# Shaping a nanobody against an SMI1/KNR4 family protein

The surface this nanobody covers on its target, an SMI1/KNR4 family protein, is made of strands and loops, with aromatic and aliphatic side chains lying close to acidic and polar ones.

Target sequence: MTDANHADADDLLRLTALCPPPMESGKSRSDPSEQTVRNIPGSHHNLVRTYGTGCFDEFLWIFATGADNVNLDIDAATSTTQSTLGLKDAPTLREALSRHHTTPEDLIQWGVTDNGDSLLWIPDGDPAGWPTAVIQAGQLDFAISPRSSTGVVLDLLTGALRLRFFPDDFPSSHPEFSPNPYT

Starting nanobody: EVQLVESGGGLVQPGGSLRLSCAASGFDISLFAIAWFRQAPGKEREGVSGIDNIDGSTYYADSVKGRFTISSDNAKNTVYLQMNSLRPEDTAVYYCARPSIFSEYYFRPEDMKYWGKGTLVTVSS

Predicted structure:
């Protein structure tokens, strides 16, 4: 059994070295652990506490529980995306998720790209071990990573994970994080 | 890659009608606002109409209200601008544009992230 908390802490340390977080603003962020009823990976709480909501390279957005902006709120985004995915005939995605005892209607969204591609946890078992599905906008393609949000962000920004449907100019050679400009 | 391709421009007499199309690729229009702008010779680019496909709300510049109708067809990933009762002052290059995914403003050129190449509409007798 992998020590998910230790691996996640290492991923966050590497991510902050690659892409420094903004100066902390204690008043601009909710404490997600105090306001959420949804059980999500603890590593994601640490990611959001470190960076806040916003985006990497003006492209890869991360969400939080209890976000002030409803568009960046995990529960609101999840509700919308589960409804949308439930209306689509996606047999290849359903087959892939069935191996994780999960359906598209169960996925929990933690991010989105500026092109509308969704990044979602596959909630099979302990939240610490949840993998990530990345679903192309329009649902023509998808990928599954065994990593949670912090690990996926790190892999995308280092180029360890390269998705066909992501643009050629992401990631940049010097990734930057921008806090949410839309309050 | 995000692309917006306008079509349907042309020469039309005053009082005539045209329907412009904005075919989108590289993103799902149902998740975005899409806006039409126009630029007449010697003038600044101005907002014409916009639609927020998430909630269905629409916007029209005062100069086109009652004459122009914006709509979308999510199955075709396309936004339309139906232009009726056209006037010579409607002569312009018409552009469709998309803001960033979470922008709440879609009628100013500075709010747009992606632009089409434009389609020329000429209204003359």
């Amino acid at each position: 059994m992998t020590d998910a908390n230790h691996a996640d802490a290492d991923d966050l340390l590497r991510l902050t070295a690659l892409c420094p977080p903004p100066m902390e603003s204690g008043k601009s962020r909710s404490d997600p652990s105090e306001q959420t009823v949804r059980n999500i990976p603890g590593s994601h709480h640490n990611l959001v506490r470190t960076y806040g909501t916003g985006c990497f390279d003006e492209f890869l957005w991360i969400f939080a529980t209890g976000a002030d902006n409803v568009n960046l709120d995990i529960d609101a985004a999840t509700s919308t995306t589960q409804s949308t995915l439930g209306l689509k005939d996606a047999p290849t995605l359903r087959e892939a998720l069935s191996r994780h005892h999960t359906t598209p209607e169960d996925l929990i969204q933690w991010g989105v790209t500026d092109n509308g591609d969704s990044l979602l946890w596959i909630p099979d078992g302990d939240p610490a071990g949840w993998p990530t599905a990345v679903i192309q906008a329009g649902q023509l393609d998808f990928a599954i990573s065994p990593r949670s949000s912090t690990g996926v962000v790190l892999d995308l920004l280092t180029g360890a994970l390269r998705l066909r449907f992501f643009p050629d100019d992401f990631p940049s050679s010097h990734p930057e994080f921008s806090p949410n400009p839309y309050t | 890659e995000v692309q917006l391709v306008e079509s349907g421009g042309g020469l039309v007499q005053p009082g005539g009608s045209l329907r412009l199309s904005c075919a989108a690729s590289g993103f799902d229009i149902s998740l975005f606002a899409i806006a039409w702008f126009r630029q007449a010779p010697g003038k600044e680019r101005e907002g014409v109409s916009g639609i927020d496909n998430i909630d269905g709300s629409t916007y029209y510049a005062d100069s086109v209200k009652g004459r122009f109708t914006i709509s979308s067809d999510n199955a075709k990933n396309t936004v339309y601008l139906q232009m009726n009762s056209l006037r010579p002052e409607d002569t312009a290059v018409y552009y469709c544009a998309r803001p960033s995914i979470f922008s709440e403003y879609y009628f100013r050129p500075e709010d747009m992230k992606y632009w089409g190449k434009g389609t020329l509409v000429t209204v003359s007798s």

At the outset, the binder's CDR3 loop rests on target Trp61, Val112 and their neighbours and forms salt bridges with Asp114, while CDR1 leans on Asp114 and Asn115. Numbering runs sequentially along each chain, with no antibody scheme applied.

All structures and outcomes here come from computer prediction, and none is measured. Each round alters the best design so far, the incumbent, and is judged against it.

## The binder's loops around Asp114

What happens when CDR3 takes p.Ile101Asn? The variant comes out behind in the prediction. Isoleucine packs against target Trp61, Val112 and Asp114, and its backbone hydrogen-bonds to Asp114. With asparagine the complex cannot be placed reliably, so the new contacts are unknown, but a small polar amide is probably a poor partner for this largely nonpolar spot.

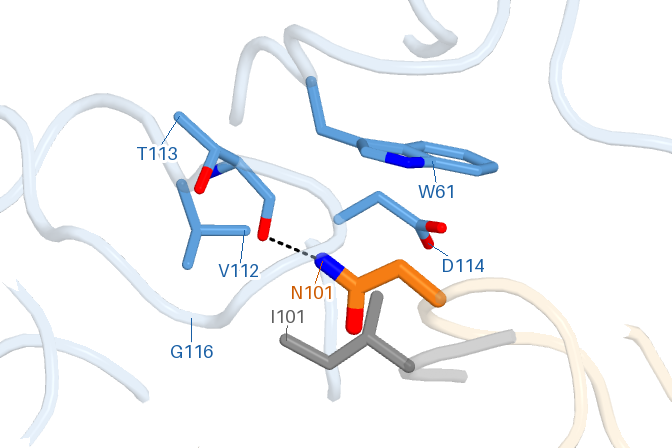
The p.Ile101Asn site by target Trp61, Val112 and Asp114, with the old side chain gray, the new one orange and target residues blue. In every panel, a dashed line is a polar contact in that particular model; a bond that most other predictions lack is treated as absent in the text.

How does p.Arg98Asn, at the base of CDR3, fare? Predicted binding is reduced. Arginine forms a salt bridge with target Asp114 and a hydrogen bond to its backbone. The variant again has no trustworthy pose, though asparagine plainly lacks the charge and reach for that job.

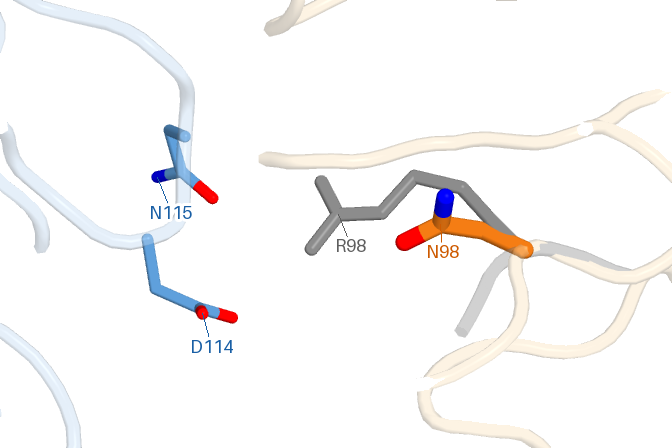
The p.Arg98Asn variant, laid onto the earlier design's pose, near target Asp114 and Asn115.

What does p.Phe32Thr do in CDR1? Predicted binding is essentially unchanged, and the incumbent stays. Phenylalanine lies against target Asp114 and Asn115, whereas threonine makes no lasting contact, and binder Ile101 also leaves Val112. The ring's packing seems to contribute little here.

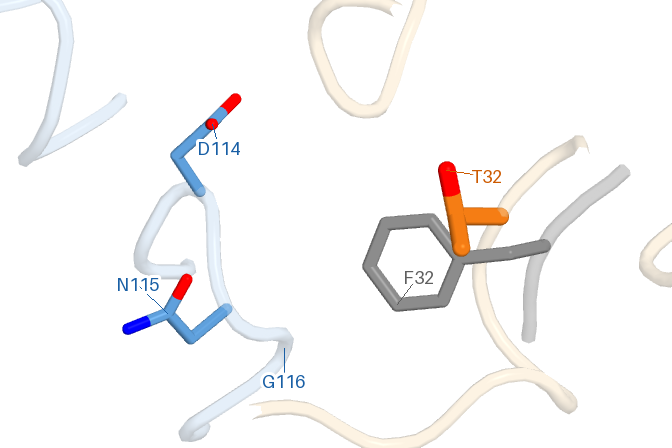
The p.Phe32Thr site beside target Asp114, Asn115 and Gly116.

## Along CDR3

What comes of reversing a charge with p.Glu104Lys? The modelled interface improves, and this becomes the incumbent. Neither side chain holds a steady contact with the target, so direct interactions do not explain it. The target is rich in acidic residues, and longer-range electrostatics may favor lysine.

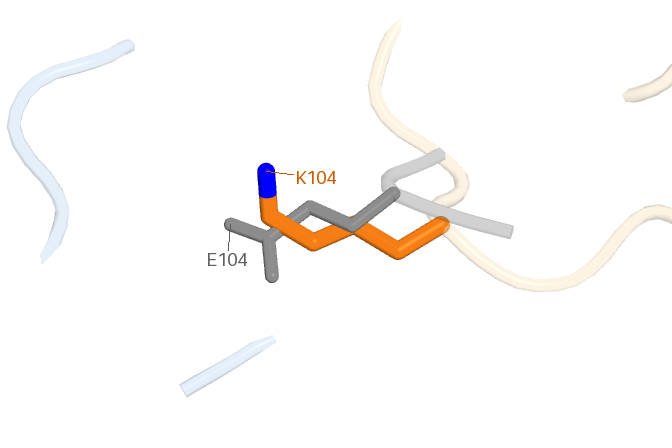
The p.Glu104Lys site, with no target residue near enough to draw.

What is the effect of removing a ring with p.Phe102Ala? It is positive in the prediction, and alanine is carried forward. Phenylalanine touches target Trp61, Asn71, Leu72, Val112 and Tyr182. Alanine keeps Trp61, Leu72 and Tyr182 and adds a backbone hydrogen bond to Asn69. Nearby, binder Ser100 gains Asp114 and Tyr182, and Leu31 meets Ala137, while Phe27 and Arg98 let go of Asn115. Less bulk may allow the loop to settle more closely.

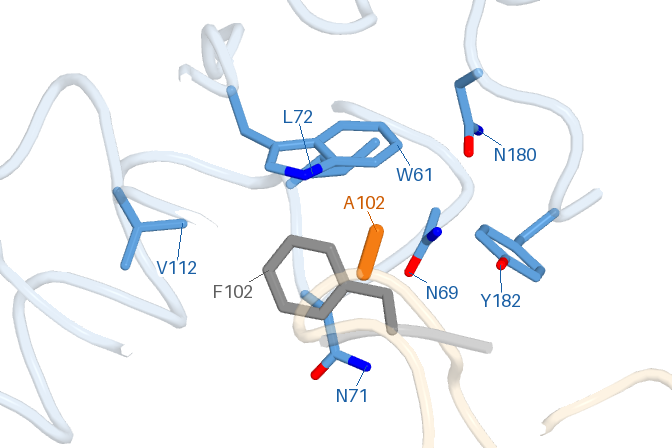
The p.Phe102Ala site among target Trp61, Asn69, Asn71, Leu72 and Tyr182.

How do the neighbouring substitutions p.Ser103Met/p.Lys104Ser perform? Together they score below the incumbent. Methionine preserves serine's backbone hydrogen bond to target Asn71 and its packing on Tyr182. Lys104, which by now rests on Asn69, gives way to a serine that only grazes Asn71, Tyr182 and Thr183. Losing the lysine is a plausible cause, but the two changes cannot be separated.

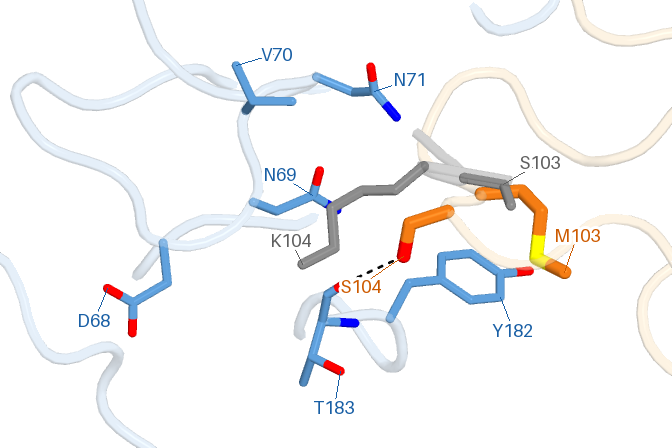
The p.Ser103Met/p.Lys104Ser sites near target Asn69, Asn71, Tyr182 and Thr183.

And p.Arg98Lys/p.Glu110His, on opposite sides of CDR3? The modelled interface deteriorates. Lysine retains the hydrogen bond to the backbone of target Asp114 but loses the salt bridge, and histidine brushes Tyr182 where glutamate had no stable partner. Binder Ala102 also leaves Tyr182, and Lys104 leaves Asn69. Arginine's broad guanidinium group may fit Asp114 better, although either substitution could be responsible.

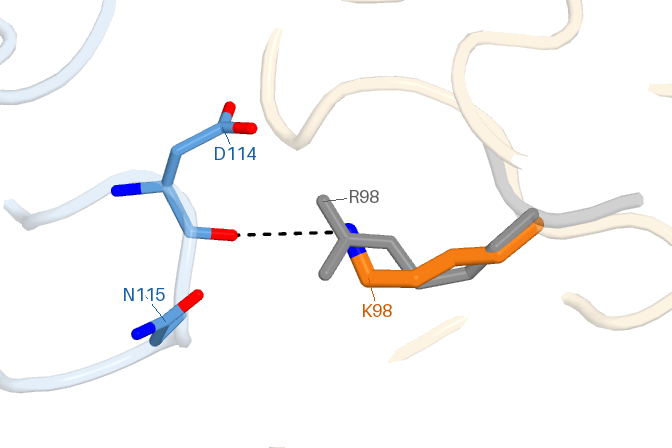
The p.Arg98Lys substitution next to target Asp114 and Asn115.

What about exchanging isomers with p.Ile101Leu? The variant falls far behind in the prediction. Leucine keeps target Val112 but loses Trp61 and Asp114, and its backbone hydrogen-bonds to Asn71 instead. Binder Leu31, Phe32 and Ser100 lose contacts too. Since size and hydrophobicity hardly change, isoleucine's branching next to the backbone probably matters.

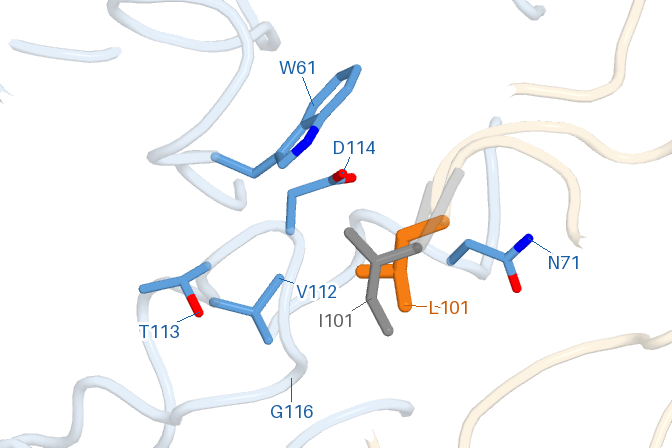
The p.Ile101Leu site among target Trp61, Asn71, Val112 and Asp114.

Where does p.Ile101His land? It too scores far below the incumbent. Histidine stays on target Val112, keeps the backbone bond to Asp114 and adds hydrogen bonds with Asn71. However, packing on Trp61 and Asp114 disappears, and binder Ser100 detaches from Asp114 and Tyr182. The polar bonds apparently cannot replace isoleucine's fit.

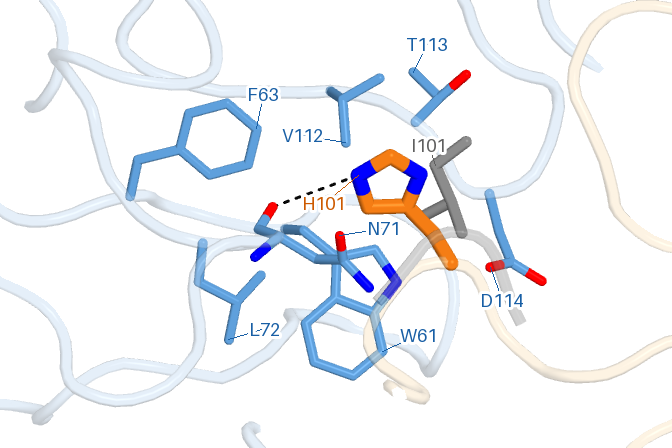
The p.Ile101His site among target Trp61, Asn71, Val112 and Asp114.

## CDR1, CDR2 and the end of CDR3

What follows from p.Asp28Glu/p.Asp52Asn, in CDR1 and CDR2 respectively? Predicted binding is improved, and both substitutions enter the incumbent. Asp28 only skims target Gly138, while the longer glutamate forms a salt bridge with Lys88. Asn52 hydrogen-bonds to Asn71, where aspartate had no steady contact. Binder Leu31 moves from Ala137 to the helix at Ala77 and Thr80, Phe32 trades Asn115 for Gly116, and Ser100 releases Asp114. This round alone cannot divide the credit.

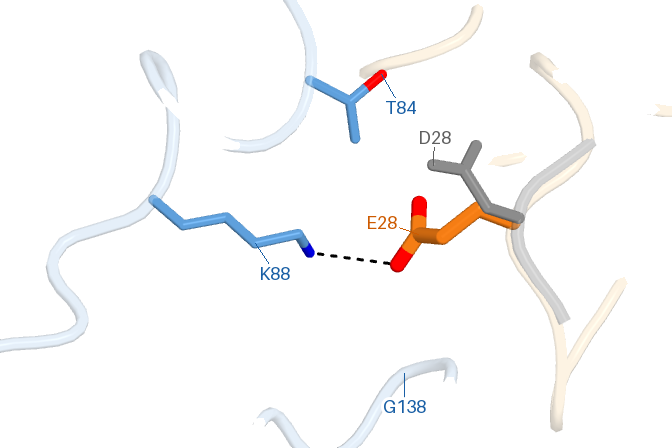
The p.Asp28Glu substitution near target Thr84, Lys88 and Gly138, with the old binder laid onto the new pose.

What if just one is reversed, with p.Glu28Asp? The predicted effect is negative. The salt bridge to target Lys88 gives way to a faint touch on Gly138. Binder Leu31 leaves the helix and Asn52 loses Asn71, although Ser100 and Ile101 return to Asp114. This isolates a contribution from Glu28: the charge is the same, so its extra methylene probably supplies the necessary reach.

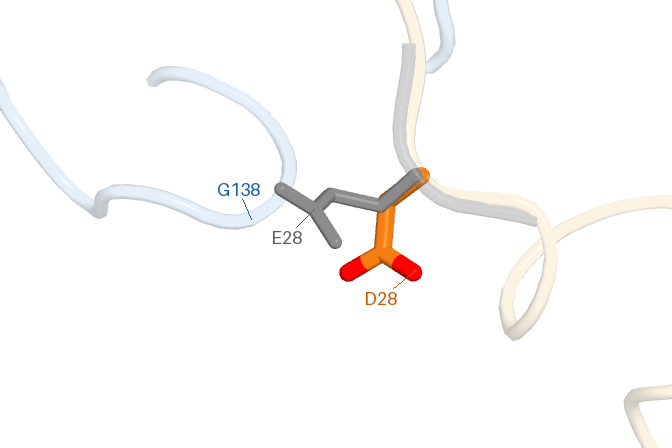
The p.Glu28Asp site near target Gly138, with the old binder laid onto the new pose.

How does p.Tyr114His, at the end of the binder's CDR3, compare? It comes out about level in the prediction, so tyrosine stays. Binder Tyr114 hydrogen-bonds to target Asp114, which histidine scarcely reaches. That bond appears dispensable.

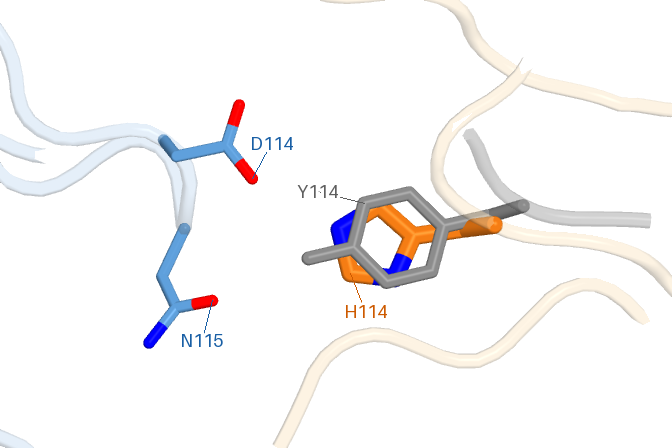
The binder's p.Tyr114His site beside target Asp114 and Asn115.

What does p.Leu31Asn do in CDR1? The modelled interface deteriorates sharply. Leucine packs on target Ala77 and Thr80, whereas asparagine finds no steady partner. Binder Asp111 also loses its hydrogen bond to Tyr182, and Val2 picks up Asn115. The short amide seems to surrender the helix contact without replacing it.

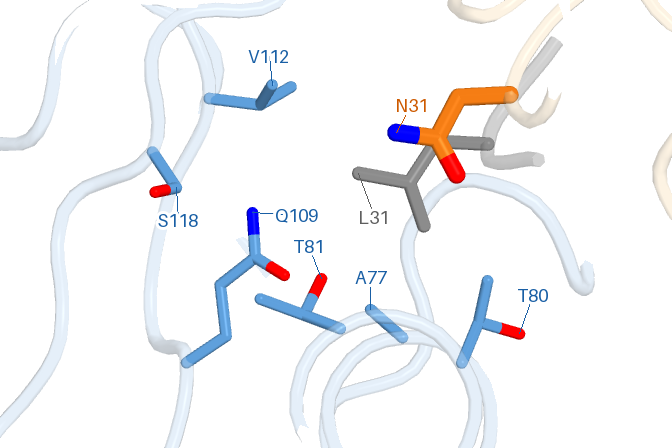
The p.Leu31Asn site near target Ala77, Thr80 and Gln109.

And the longer amide, p.Leu31Gln? Predicted binding holds roughly steady, and leucine remains in the incumbent. Glutamine also gives up target Ala77 and Thr80, but it hydrogen-bonds to Gln109. This position evidently tolerates polarity, perhaps provided that the side chain can reach a partner.

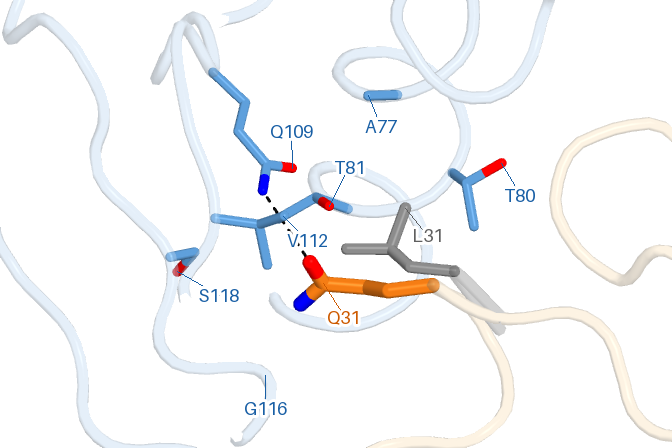
The p.Leu31Gln site near target Ala77, Thr80 and Gln109.

## The Trp61 patch and the Asn115 loop

How does a large aromatic fare in CDR3, with p.Ile101Tyr? It scores below the incumbent. Isoleucine now packs on target Trp61, Phe63 and Val112, with a backbone bond to Asn71. Tyrosine keeps all of this and adds Leu72, further contact with Asn71 and a backbone bond to Asp114. Yet binder Leu31 slips from the helix to Gly116 and Asp111 loses Tyr182, while Phe32 regains Asn115. Accommodating the ring may cost more elsewhere than it earns locally.

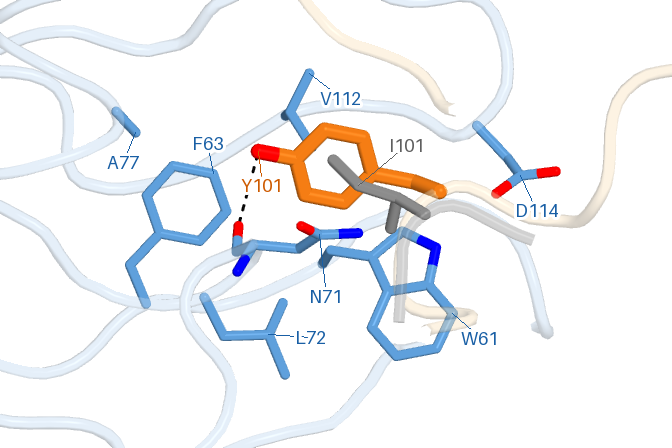
The p.Ile101Tyr site among target Trp61, Phe63, Asn71, Leu72 and Val112.

What happens when p.Ala102Phe restores the original ring next door? Predicted binding is greatly reduced. Phenylalanine adds target Phe63, Asn71 and Val112 to alanine's packing partners, but the backbone hydrogen bond to Asn69 vanishes. Binder Leu31 loses Thr80, and Tyr114 loses its bond to Asp114. In both comparisons at this position, the smaller residue seems to seat the loop better.

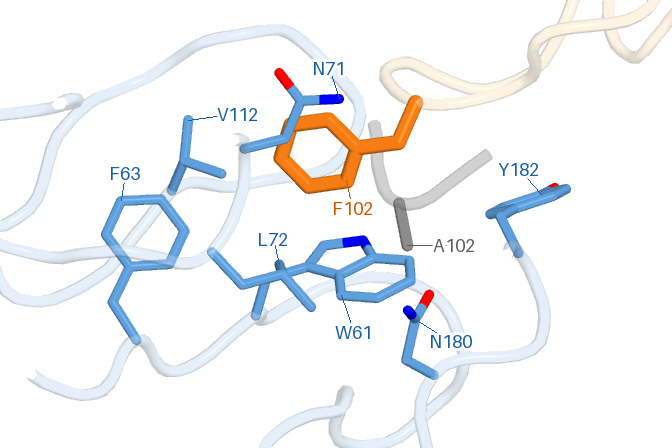
The p.Ala102Phe site among target Trp61, Phe63, Asn71, Leu72 and Tyr182.

What does swapping rings in CDR1 with p.Phe27His bring? The variant comes out ahead in the prediction and becomes the incumbent. Phenylalanine by now only brushes target Asn115 and Ala137, while histidine packs against Asn115. Binder Leu31 gains Val112 as Ile101 leaves it, Phe32 meets Asp114, and Ile54 reaches Ala77. A smaller, more polar ring may suit this polar loop.

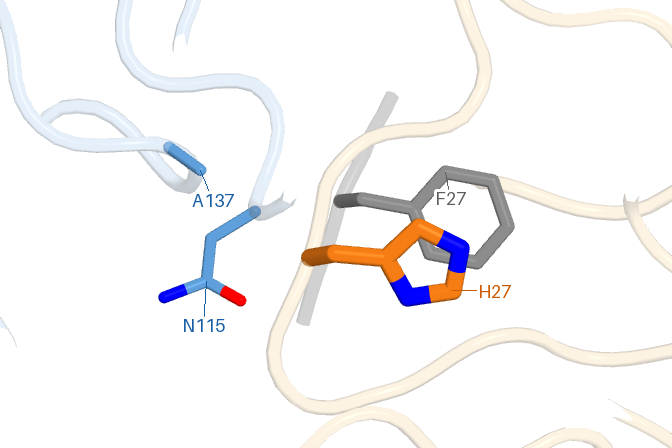
The p.Phe27His site beside target Asn115 and Ala137.

## The whole interface

The best design overall carries p.Phe27His/p.Asp28Glu/p.Asp52Asn/p.Phe102Ala/p.Glu104Lys. It scores far above the starting nanobody, and its interface is predicted with confidence.

Final nanobody: EVQLVESGGGLVQPGGSLRLSCAASGHEISLFAIAWFRQAPGKEREGVSGINNIDGSTYYADSVKGRFTISSDNAKNTVYLQMNSLRPEDTAVYYCARPSIASKYYFRPEDMKYWGKGTLVTVSS

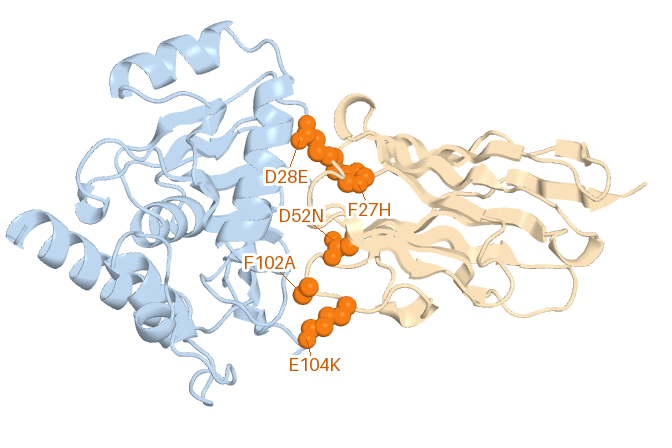
The whole final complex, with the target pale blue, the binder pale orange and side chains that differ from the start as orange spheres.

At the centre, the predictions favor a compact, nonpolar CDR3 tip. Binder Ile101 lies on target Trp61 and Phe63, and Ala102 lies on Trp61 and Tyr182, with their backbones bonded to Asn71 and Asn69 respectively. Around the tip, they favor arginine at binder position 98, paired with target Asp114, and lysine over glutamate at 104, which ends up against Asn69 and Tyr182.

In CDR1 they favor histidine at 27 against target Asn115, glutamate at 28 to reach Lys88, and a side chain at 31 that finds a partner, either leucine on the helix or glutamine at Gln109. Binder Asn52 bonds to target Asn71, though its own benefit is never isolated. Binder positions 32 and 114 look more forgiving.

The predictions discourage phenylalanine at binder position 102, asparagine at 31 or 98, aspartate at 28, and every tested replacement for Ile101, even leucine. On this surface, the modelled interface responds more to shape and reach than to how much a single side chain touches.